# Interface mutations in a minibinder against a putative IsdG-like protein

Target, a putative alphaproteobacterial protein with distant similarity to the heme-degrading oxygenase IsdG: MSKFIAMNRFKVQKGSEKDFEHVWLSRETHLHELPGFVEFHLLKGPEREDHVLYSSHTVWRSKEDFEAWTKSEQFRKAHARAGSGDVKPLYVGHPEFEGFTVLMEQTNDGTSKTPVAAE

Starting minibinder, 92 residues: GIAAILDALKSKRGRSRFAAEMQNAAYDAYKRGDERELRRLRRLIERLQDALEEVPPSDMGDEIKLKVIFLLAIIHEYIAKAIAAVERRKRQ

The predicted pose of the binder on its target:
């Protein structure tokens, strides 16, 4: 079973970095309650002409576990919850989801994993 | 209607246009303190979310459906934040 990585790319307007980061730092995601959740990172990327790039990076044991999350009560609760802070628009454009199947994984203990072909 | 909106969301251009329209409408309503309009926008998003669950793979493929799922979730969260902000103002 191949791991799956879900990413959402956010082009955050310059000056809105702290407001955007607060959204994520204050969100109760309930991800630890979900079967197959492995880890989450909020990533801050380069500053560009009209935005600062950010990405959410969520690792799942399988694409099926990820898809089950998108249909879960935890997913709806995480996105229905009111936040605090300034309401002004945060983005240039809109976030865009991208999903990736892991083809190779190496860890600091020297292990290396690739997907096993179905028998 | 709902079906027409979901059809527009199949393309990147349609997703971009819808996101901009919803963000602008929600922000304008927030600035006016128009909680009724914000709640109307939230109900529209919730109807789209419910209807999206019923769209068959033959009409919308998995990759595009996931893009729409997250787009609607992010817009819903923005509107919820705006509603809470208006409510806080009215209580003060």
């Amino acid at each position: 079973m191949s791991k799956f990585i879900a990413m959402n790319r956010f082009k955050v307007q310059k000056g809105s970095e702290k407001d955007f980061e607060h959204v994520w730092l204050s969100r109760e995601t309930h991800l630890h309650e979900l079967p197959g959740f492995v880890e989450f990172h909020l990533l801050k990327g380069p500053e560009r002409e009209d935005h600062v790039l950010y990405s959410s990076h969520t690792v799942w044991r399988s694409k099926e576990d990820f898809e089950a999350w998108t249909k879960s009560e935890q997913f709806r609760k995480a996105h229905a919850r009111a936040g605090s802070g300034d309401v002004k628009p945060l983005y240039v454009g809109h976030p865009e989801f991208e999903g990736f199947t892991v083809l190779m994984e190496q860890t600091n203990d020297g292990t290396s994993k690739t997907p096993v072909a179905a028998e | 209607g709902i079906a027409a909106i979901l059809d527009a969301l199949k393309s990147k251009r349609g997703r971009s246009r819808f996101a901009a329209e919803m963000q602008n409408a929600a922000y304008d309503a927030y600035k006016r303190g128009d909680e009724r309009e914000l709640r109307r926008l939230r109900r529209l998003i919730e109807r789209l979310q419910d209807a999206l669950e019923e769209v068959p793979p033959s009409d919308m493929g998995d990759e595009i459906k996931l893009k729409v799922i997250f787009l609607l979730a992010i817009i819903h969260e923005y509107i919820a934040k705006a509603i809470a902000a208006v409510e806080r103002r009215k209580r003060q």

The site on the target includes an aromatic patch (F66, W69, F75 and F97), a helix end at H79 and A80, and a long loop running through V87 and H94 into the strand at E96. The binder lays helix 4 across the patch and helix 2 beside the loop. Below, target residues are labelled as such, and all others belong to the binder. Every structure is predicted, and each binding outcome is computed from those models rather than measured.

## Helix 4 around the aromatic patch

The first design makes I74S in the starting sequence, replacing a helix 4 isoleucine that rests against target P95. Predicted affinity is higher, and this becomes the best design so far. Serine keeps the proline contact, which suggests that a smaller side chain fits more comfortably here.

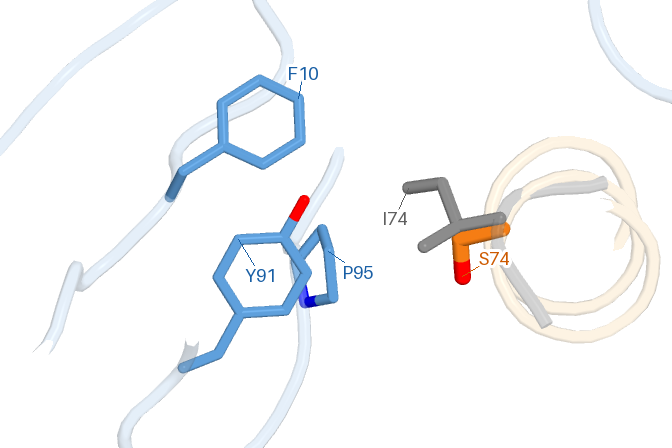
I74S beside target F10, Y91 and P95, with the old side chain in gray, the new one in orange and target residues in blue. Here and below, any dashes link polar atoms that lie close in one sampled model; the description keeps to bonds found in a majority of the models.

Q49E and L66N are added together. Q49, on helix 3, has no stable partner, while L66 lies against target F66 and F97. The predicted effect is positive, and both mutations are carried forward. N66 stays against both rings, E49 grazes target R76, and H76 loses its hydrogen bond to the backbone of target H79. Attraction between glutamate and arginine may contribute, but neither mutation is tested alone.

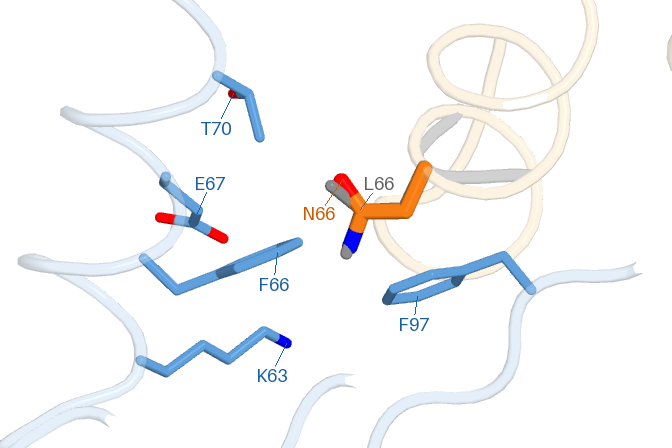
L66N among target K63, F66, E67, T70 and F97.

The next design pairs E63K with F70W. E63 makes no lasting contact, whereas F70 sits among target N8, F66, W69, T70, F75 and F97. Predicted affinity is far lower than for the best design so far, and the pair is dropped. W70 reaches target H79 but loses target N8 and T70, the new lysine finds no partner, and K67 gains a salt bridge with target E98. The indole may be too bulky for the pocket, although the charge reversal could also matter.

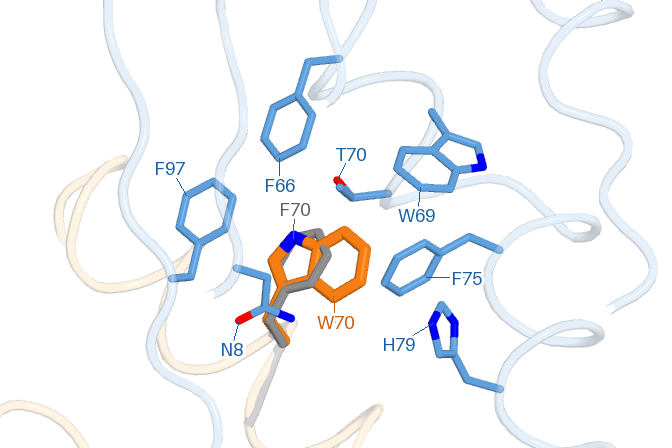
F70W surrounded by target N8, F66, W69, T70, F75, H79 and F97.

## Helix 2, helix 4 and the long target loop

E21L replaces a helix 2 glutamate that has no consistent contact with the target. Predicted affinity is essentially unchanged, so E21 stays. Leucine is equally uninvolved, probably because the position lies outside the interface.

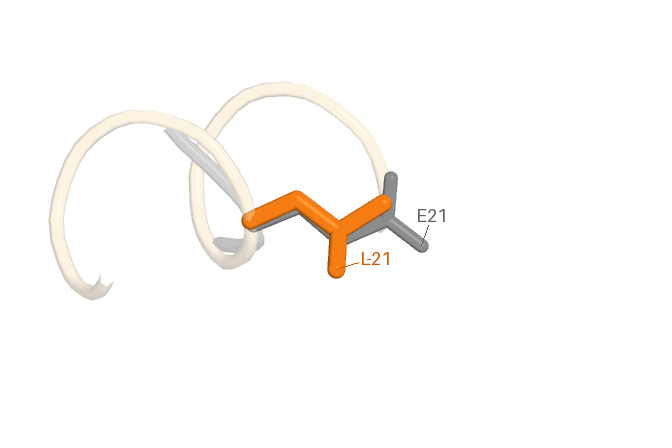
E21L, with no target residue near enough to be drawn.

R15F and Y27R also alter helix 2, where R15 only brushes target H94 and E96 and Y27 leans on target P89. The predicted effect is neutral, and neither is kept. F15 settles against target H94, the new arginine retains the proline contact, and Q23 gains a hydrogen bond to the backbone of target G93. Meanwhile, Y78 and K81 lose hydrogen bonds to the loop backbone, so gains and losses may cancel.

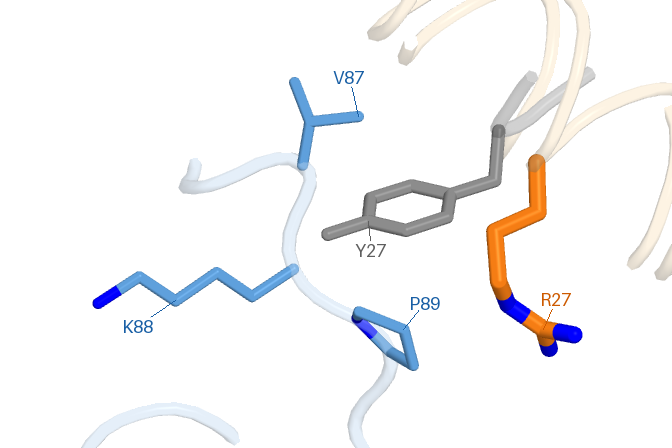
Y27R next to target V87, K88 and P89.

Another design combines A19Y and Y78F. A19 touches target H94, while Y78 lies against target V87 and hydrogen-bonds to its backbone. Predicted affinity is higher, making this the best design so far. Y19 spans target H94 and P95, and F78 contacts target V87 and K88 without the hydrogen bond. The salt bridges from D50 and E53 to target R76 disappear. Broader aromatic packing along the loop plausibly outweighs these losses, though each mutation's share is unknown.

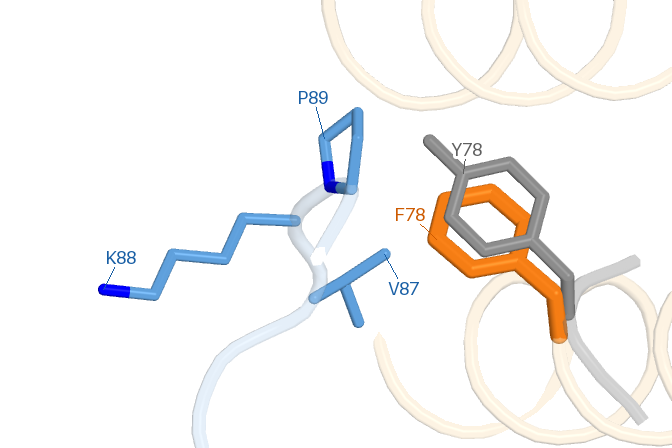
Y78F alongside target V87, K88 and P89.

H76S and K81R follow on helix 4. H76 rests on target A80; K81 runs along target G83, G85 and V87 and hydrogen-bonds to the backbone of target S84 and D86. Little changes in predicted affinity, and the pair is set aside. S76 only skims target H79 and A80, and the arginine shifts to target V23 and G83. Both salt bridges to target R76 return, perhaps offsetting the lost loop contacts.

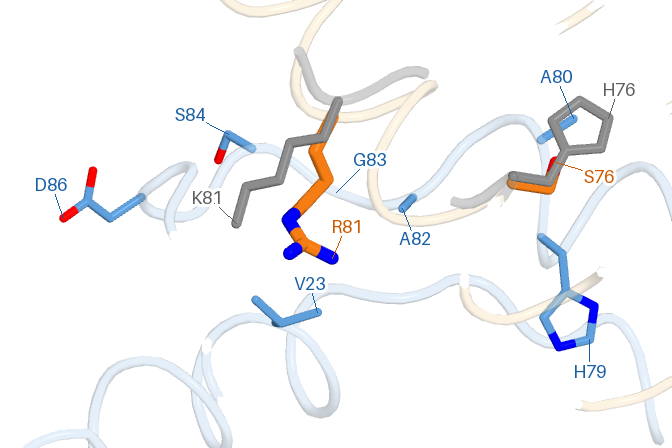
K81R and H76S with target V23, H79, A80, A82, G83, S84 and D86.

Back on helix 2, S16T and Y27E replace a serine hydrogen-bonded to target H94 and a tyrosine lying over target K88 and P89. Predicted affinity stays level, and neither mutation is retained. T16 preserves the bond and adds packing against the histidine. E27 keeps only target P89, which Q23 no longer touches. An aromatic ring at position 27 appears dispensable.

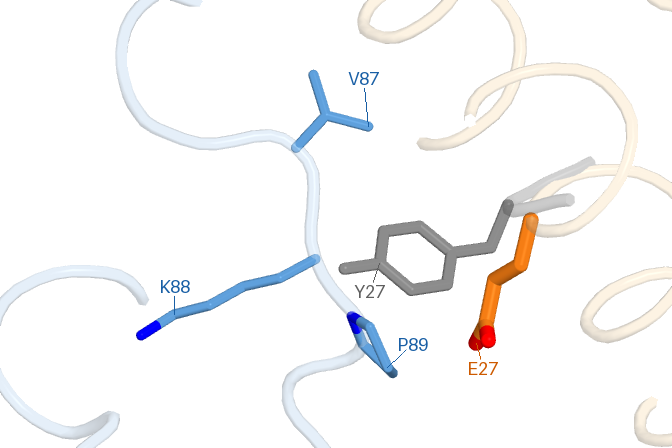
Y27E near target V87, K88 and P89.

## Around target H94 and H79

L71K puts a lysine in place of the helix 4 leucine that contacts target H94. The predicted effect is strongly negative, and L71 is kept. The complex cannot be modelled with confidence, so no new contacts can be assigned. One plausible cause is the cost of burying a charge without a compensating partner.

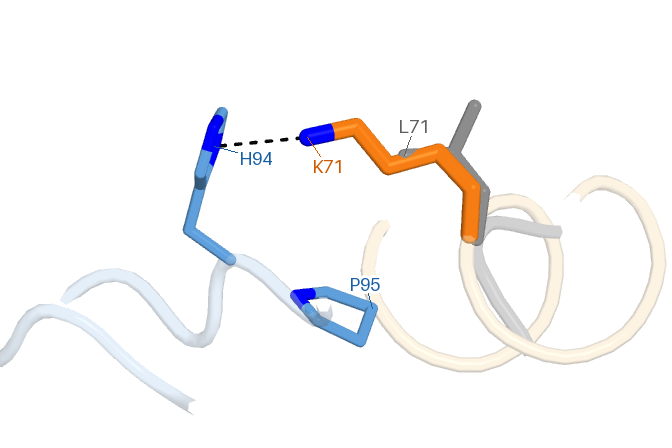
L71K with target H94 and P95.

A73F and A80D replace two alanines, the first against target F75 and H79 and the second against target A80. Predicted affinity is about that of the best design so far, which stands. F73 additionally reaches target A78, and D80 hydrogen-bonds to target H79. However, E77 loses its backbone hydrogen bond with that histidine, H76 moves from target A80 to target H79, and K81 leaves target G85. The region seems to rearrange without net benefit.

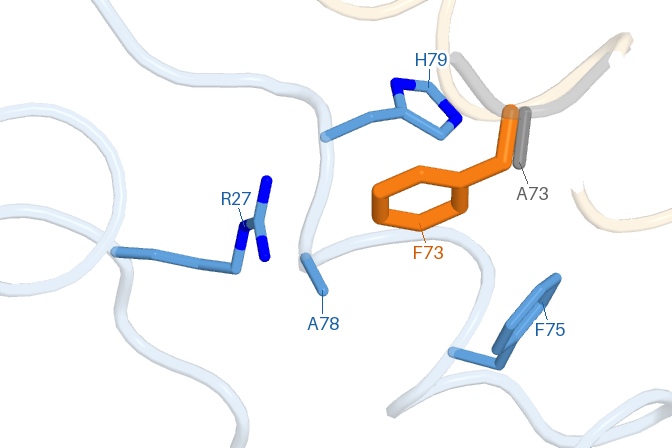
A73F beside target R27, F75, A78 and H79.

Y30F and L71Q change residues that touch target V87 and H94, respectively. The predicted effect is negligible, and neither is adopted. Both contacts persist, Q71 adds a hydrogen bond to target H94, and E53 regains its salt bridge with target R76. Tolerance of glutamine suggests that lysine's difficulty at position 71 comes from charge or length more than polarity.

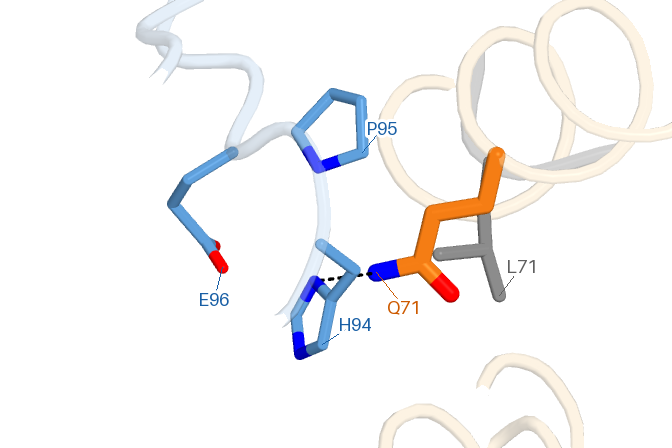
L71Q next to target H94, P95 and E96.

K12E is then combined with E77A. K12 has marginal contact with target E96, while E77 forms a salt bridge with target R27 and meets target H79 through packing and a backbone hydrogen bond. Predicted affinity hardly moves, and the design is not pursued. A77 keeps both histidine contacts but lacks the salt bridge. E12 takes over from S16 in bonding to target H94, close to the like charge of target E96. The salt bridge therefore seems inessential.

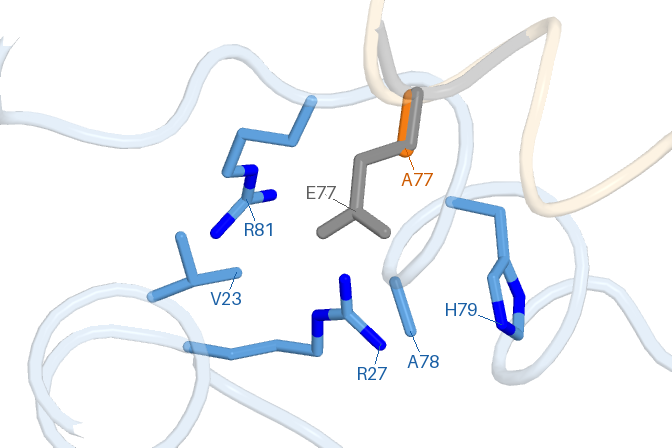
E77A among target V23, R27, A78, H79 and R81.

## The aromatic patch and its borders

In the design with D62G and A73V, the original aspartate forms a salt bridge with target K63 while lying near target E67, and the alanine touches target F75 and H79. The predicted effect is neutral, so both original residues remain. G62 has no stable contact, and V73 keeps the alanine's partners. I69 loses target T70, and E77 loses its backbone bond to target H79. Removing an attraction and a repulsion together may leave the balance at position 62 unchanged.

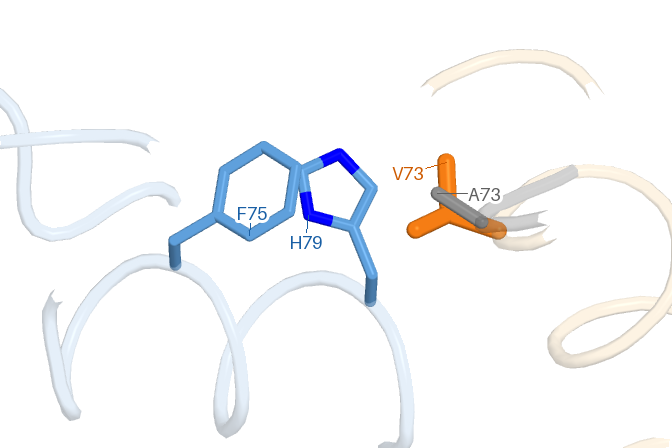
A73V with target F75 and H79.

Y30F returns, now with K67R. Y30 contacts target V87, and K67 lies along target F97 and hydrogen-bonds to its backbone. Predicted affinity is similar, and neither mutation goes forward. F30 still meets the valine, while R67 keeps the bond but not the packing. Either basic side chain can apparently serve as the donor.

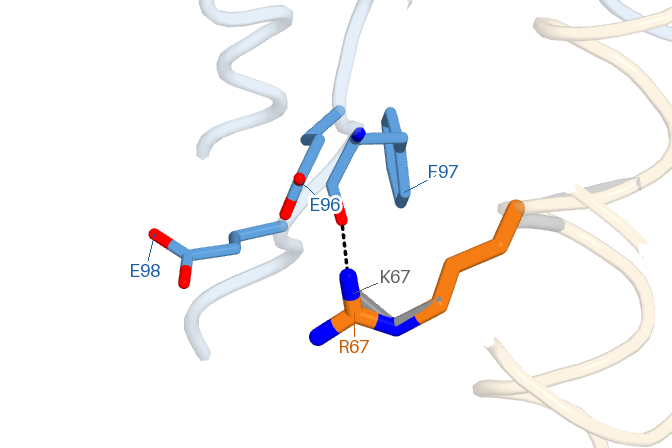
K67R alongside target E96, F97 and E98.

F70Y and K81M alter the phenylalanine seated in the aromatic patch and the lysine bonded to the backbone of target S84 and D86. No clear change in predicted affinity results, and the best design so far stands. Y70 contacts target N8, F66, F75 and F97 and hydrogen-bonds to target W69, but loses target T70. M81 moves to target V23 and A82, and both salt bridges to target R76 reappear. The pocket seems able to accept a hydroxyl on a single ring.

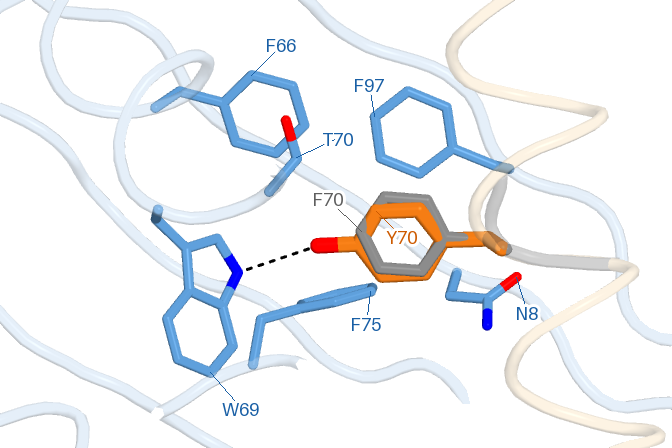
F70Y amid target N8, F66, W69, T70, F75 and F97.

## The loop side of the interface

L71Q and K81R are now tried together, replacing the leucine against target H94 and the lysine along the loop from target G83 to V87. Predicted affinity holds steady, and the pair is left out. Q71 again contacts and hydrogen-bonds to the histidine. The arginine touches target V23, A82 and G83 and bonds to the backbone of target D86. E53 gains a salt bridge with target R76 as E77 loses its own with target R27, in what may be an even exchange.

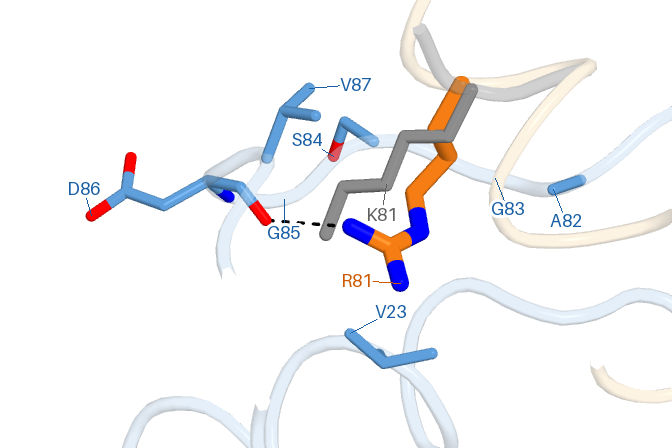
K81R with target V23 and the target loop from A82 to V87.

E77D shortens the acidic side chain that pairs with target R27 and lies against target H79. The predicted effect is negligible, so E77 stays. Aspartate preserves the salt bridge, packing and backbone hydrogen bond, which probably explains the tolerance, although K81 loses contact with target S84 and V87.

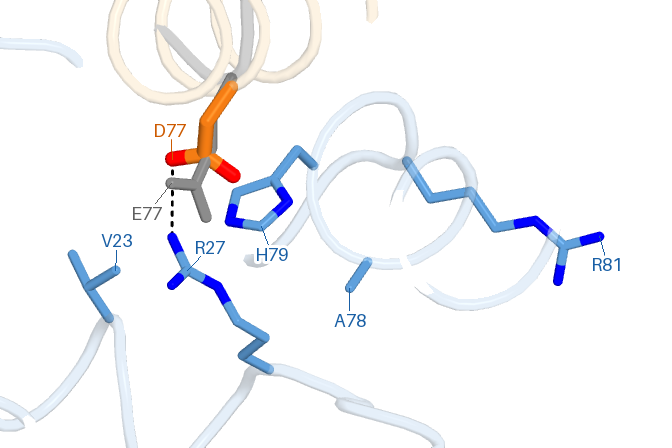
E77D near target V23, R27, A78, H79 and R81.

Y27W and A85Q enlarge a tyrosine that covers target K88 and P89 and an alanine that just reaches target V87. Predicted affinity is comparable to that of the best design so far, and neither is kept. W27 extends to target V87, and Q85 touches that valine and bonds to the backbone of target G85, while Q23 loses target P89. Extra contacts at this edge may be worth little.

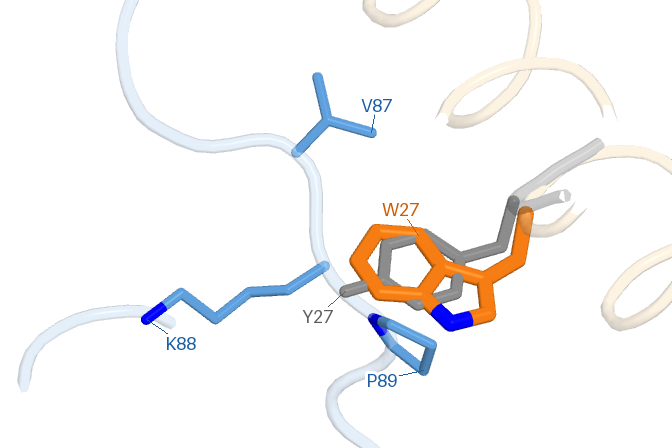
Y27W beside target V87, K88 and P89.

## The interface as a whole

The best design overall carries A19Y, Q49E, L66N, I74S and Y78F. Its predicted affinity is far higher than that of the starting design, and its interface is modelled with confidence.

Final sequence: GIAAILDALKSKRGRSRFYAEMQNAAYDAYKRGDERELRRLRRLIERLEDALEEVPPSDMGDEIKNKVIFLLASIHEFIAKAIAAVERRKRQ

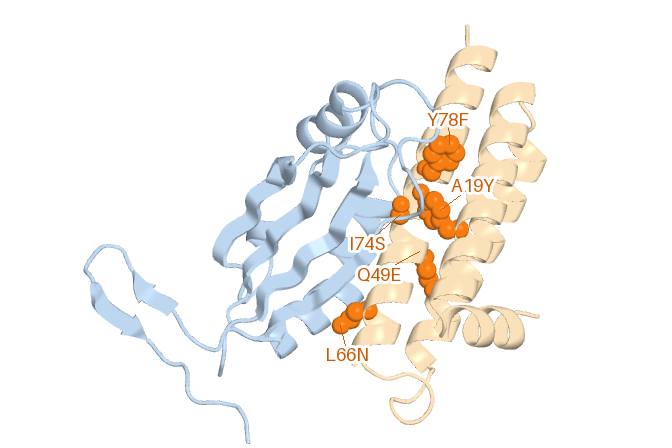
The final complex, with the target in pale blue, the binder in pale orange and side chains that differ from the start as orange spheres.

The predictions favor a helix 4 that seats a single aromatic ring at position 70 in the target's aromatic patch, flanked by N66, K67, I69 and A73. They prefer serine to isoleucine at position 74, against target P95, and an uncharged leucine or glutamine at position 71, against target H94. Along the loop, they favor the aromatic pair Y19 and F78, which, like E49 and N66, are supported only in combination.

Positions 27, 30, 73, 77 and 81 accept other side chains with little predicted effect, and the salt bridges to target R27 and R76 appear optional. The changes to avoid are lysine at position 71 and tryptophan at position 70, the latter at least when combined with E63K.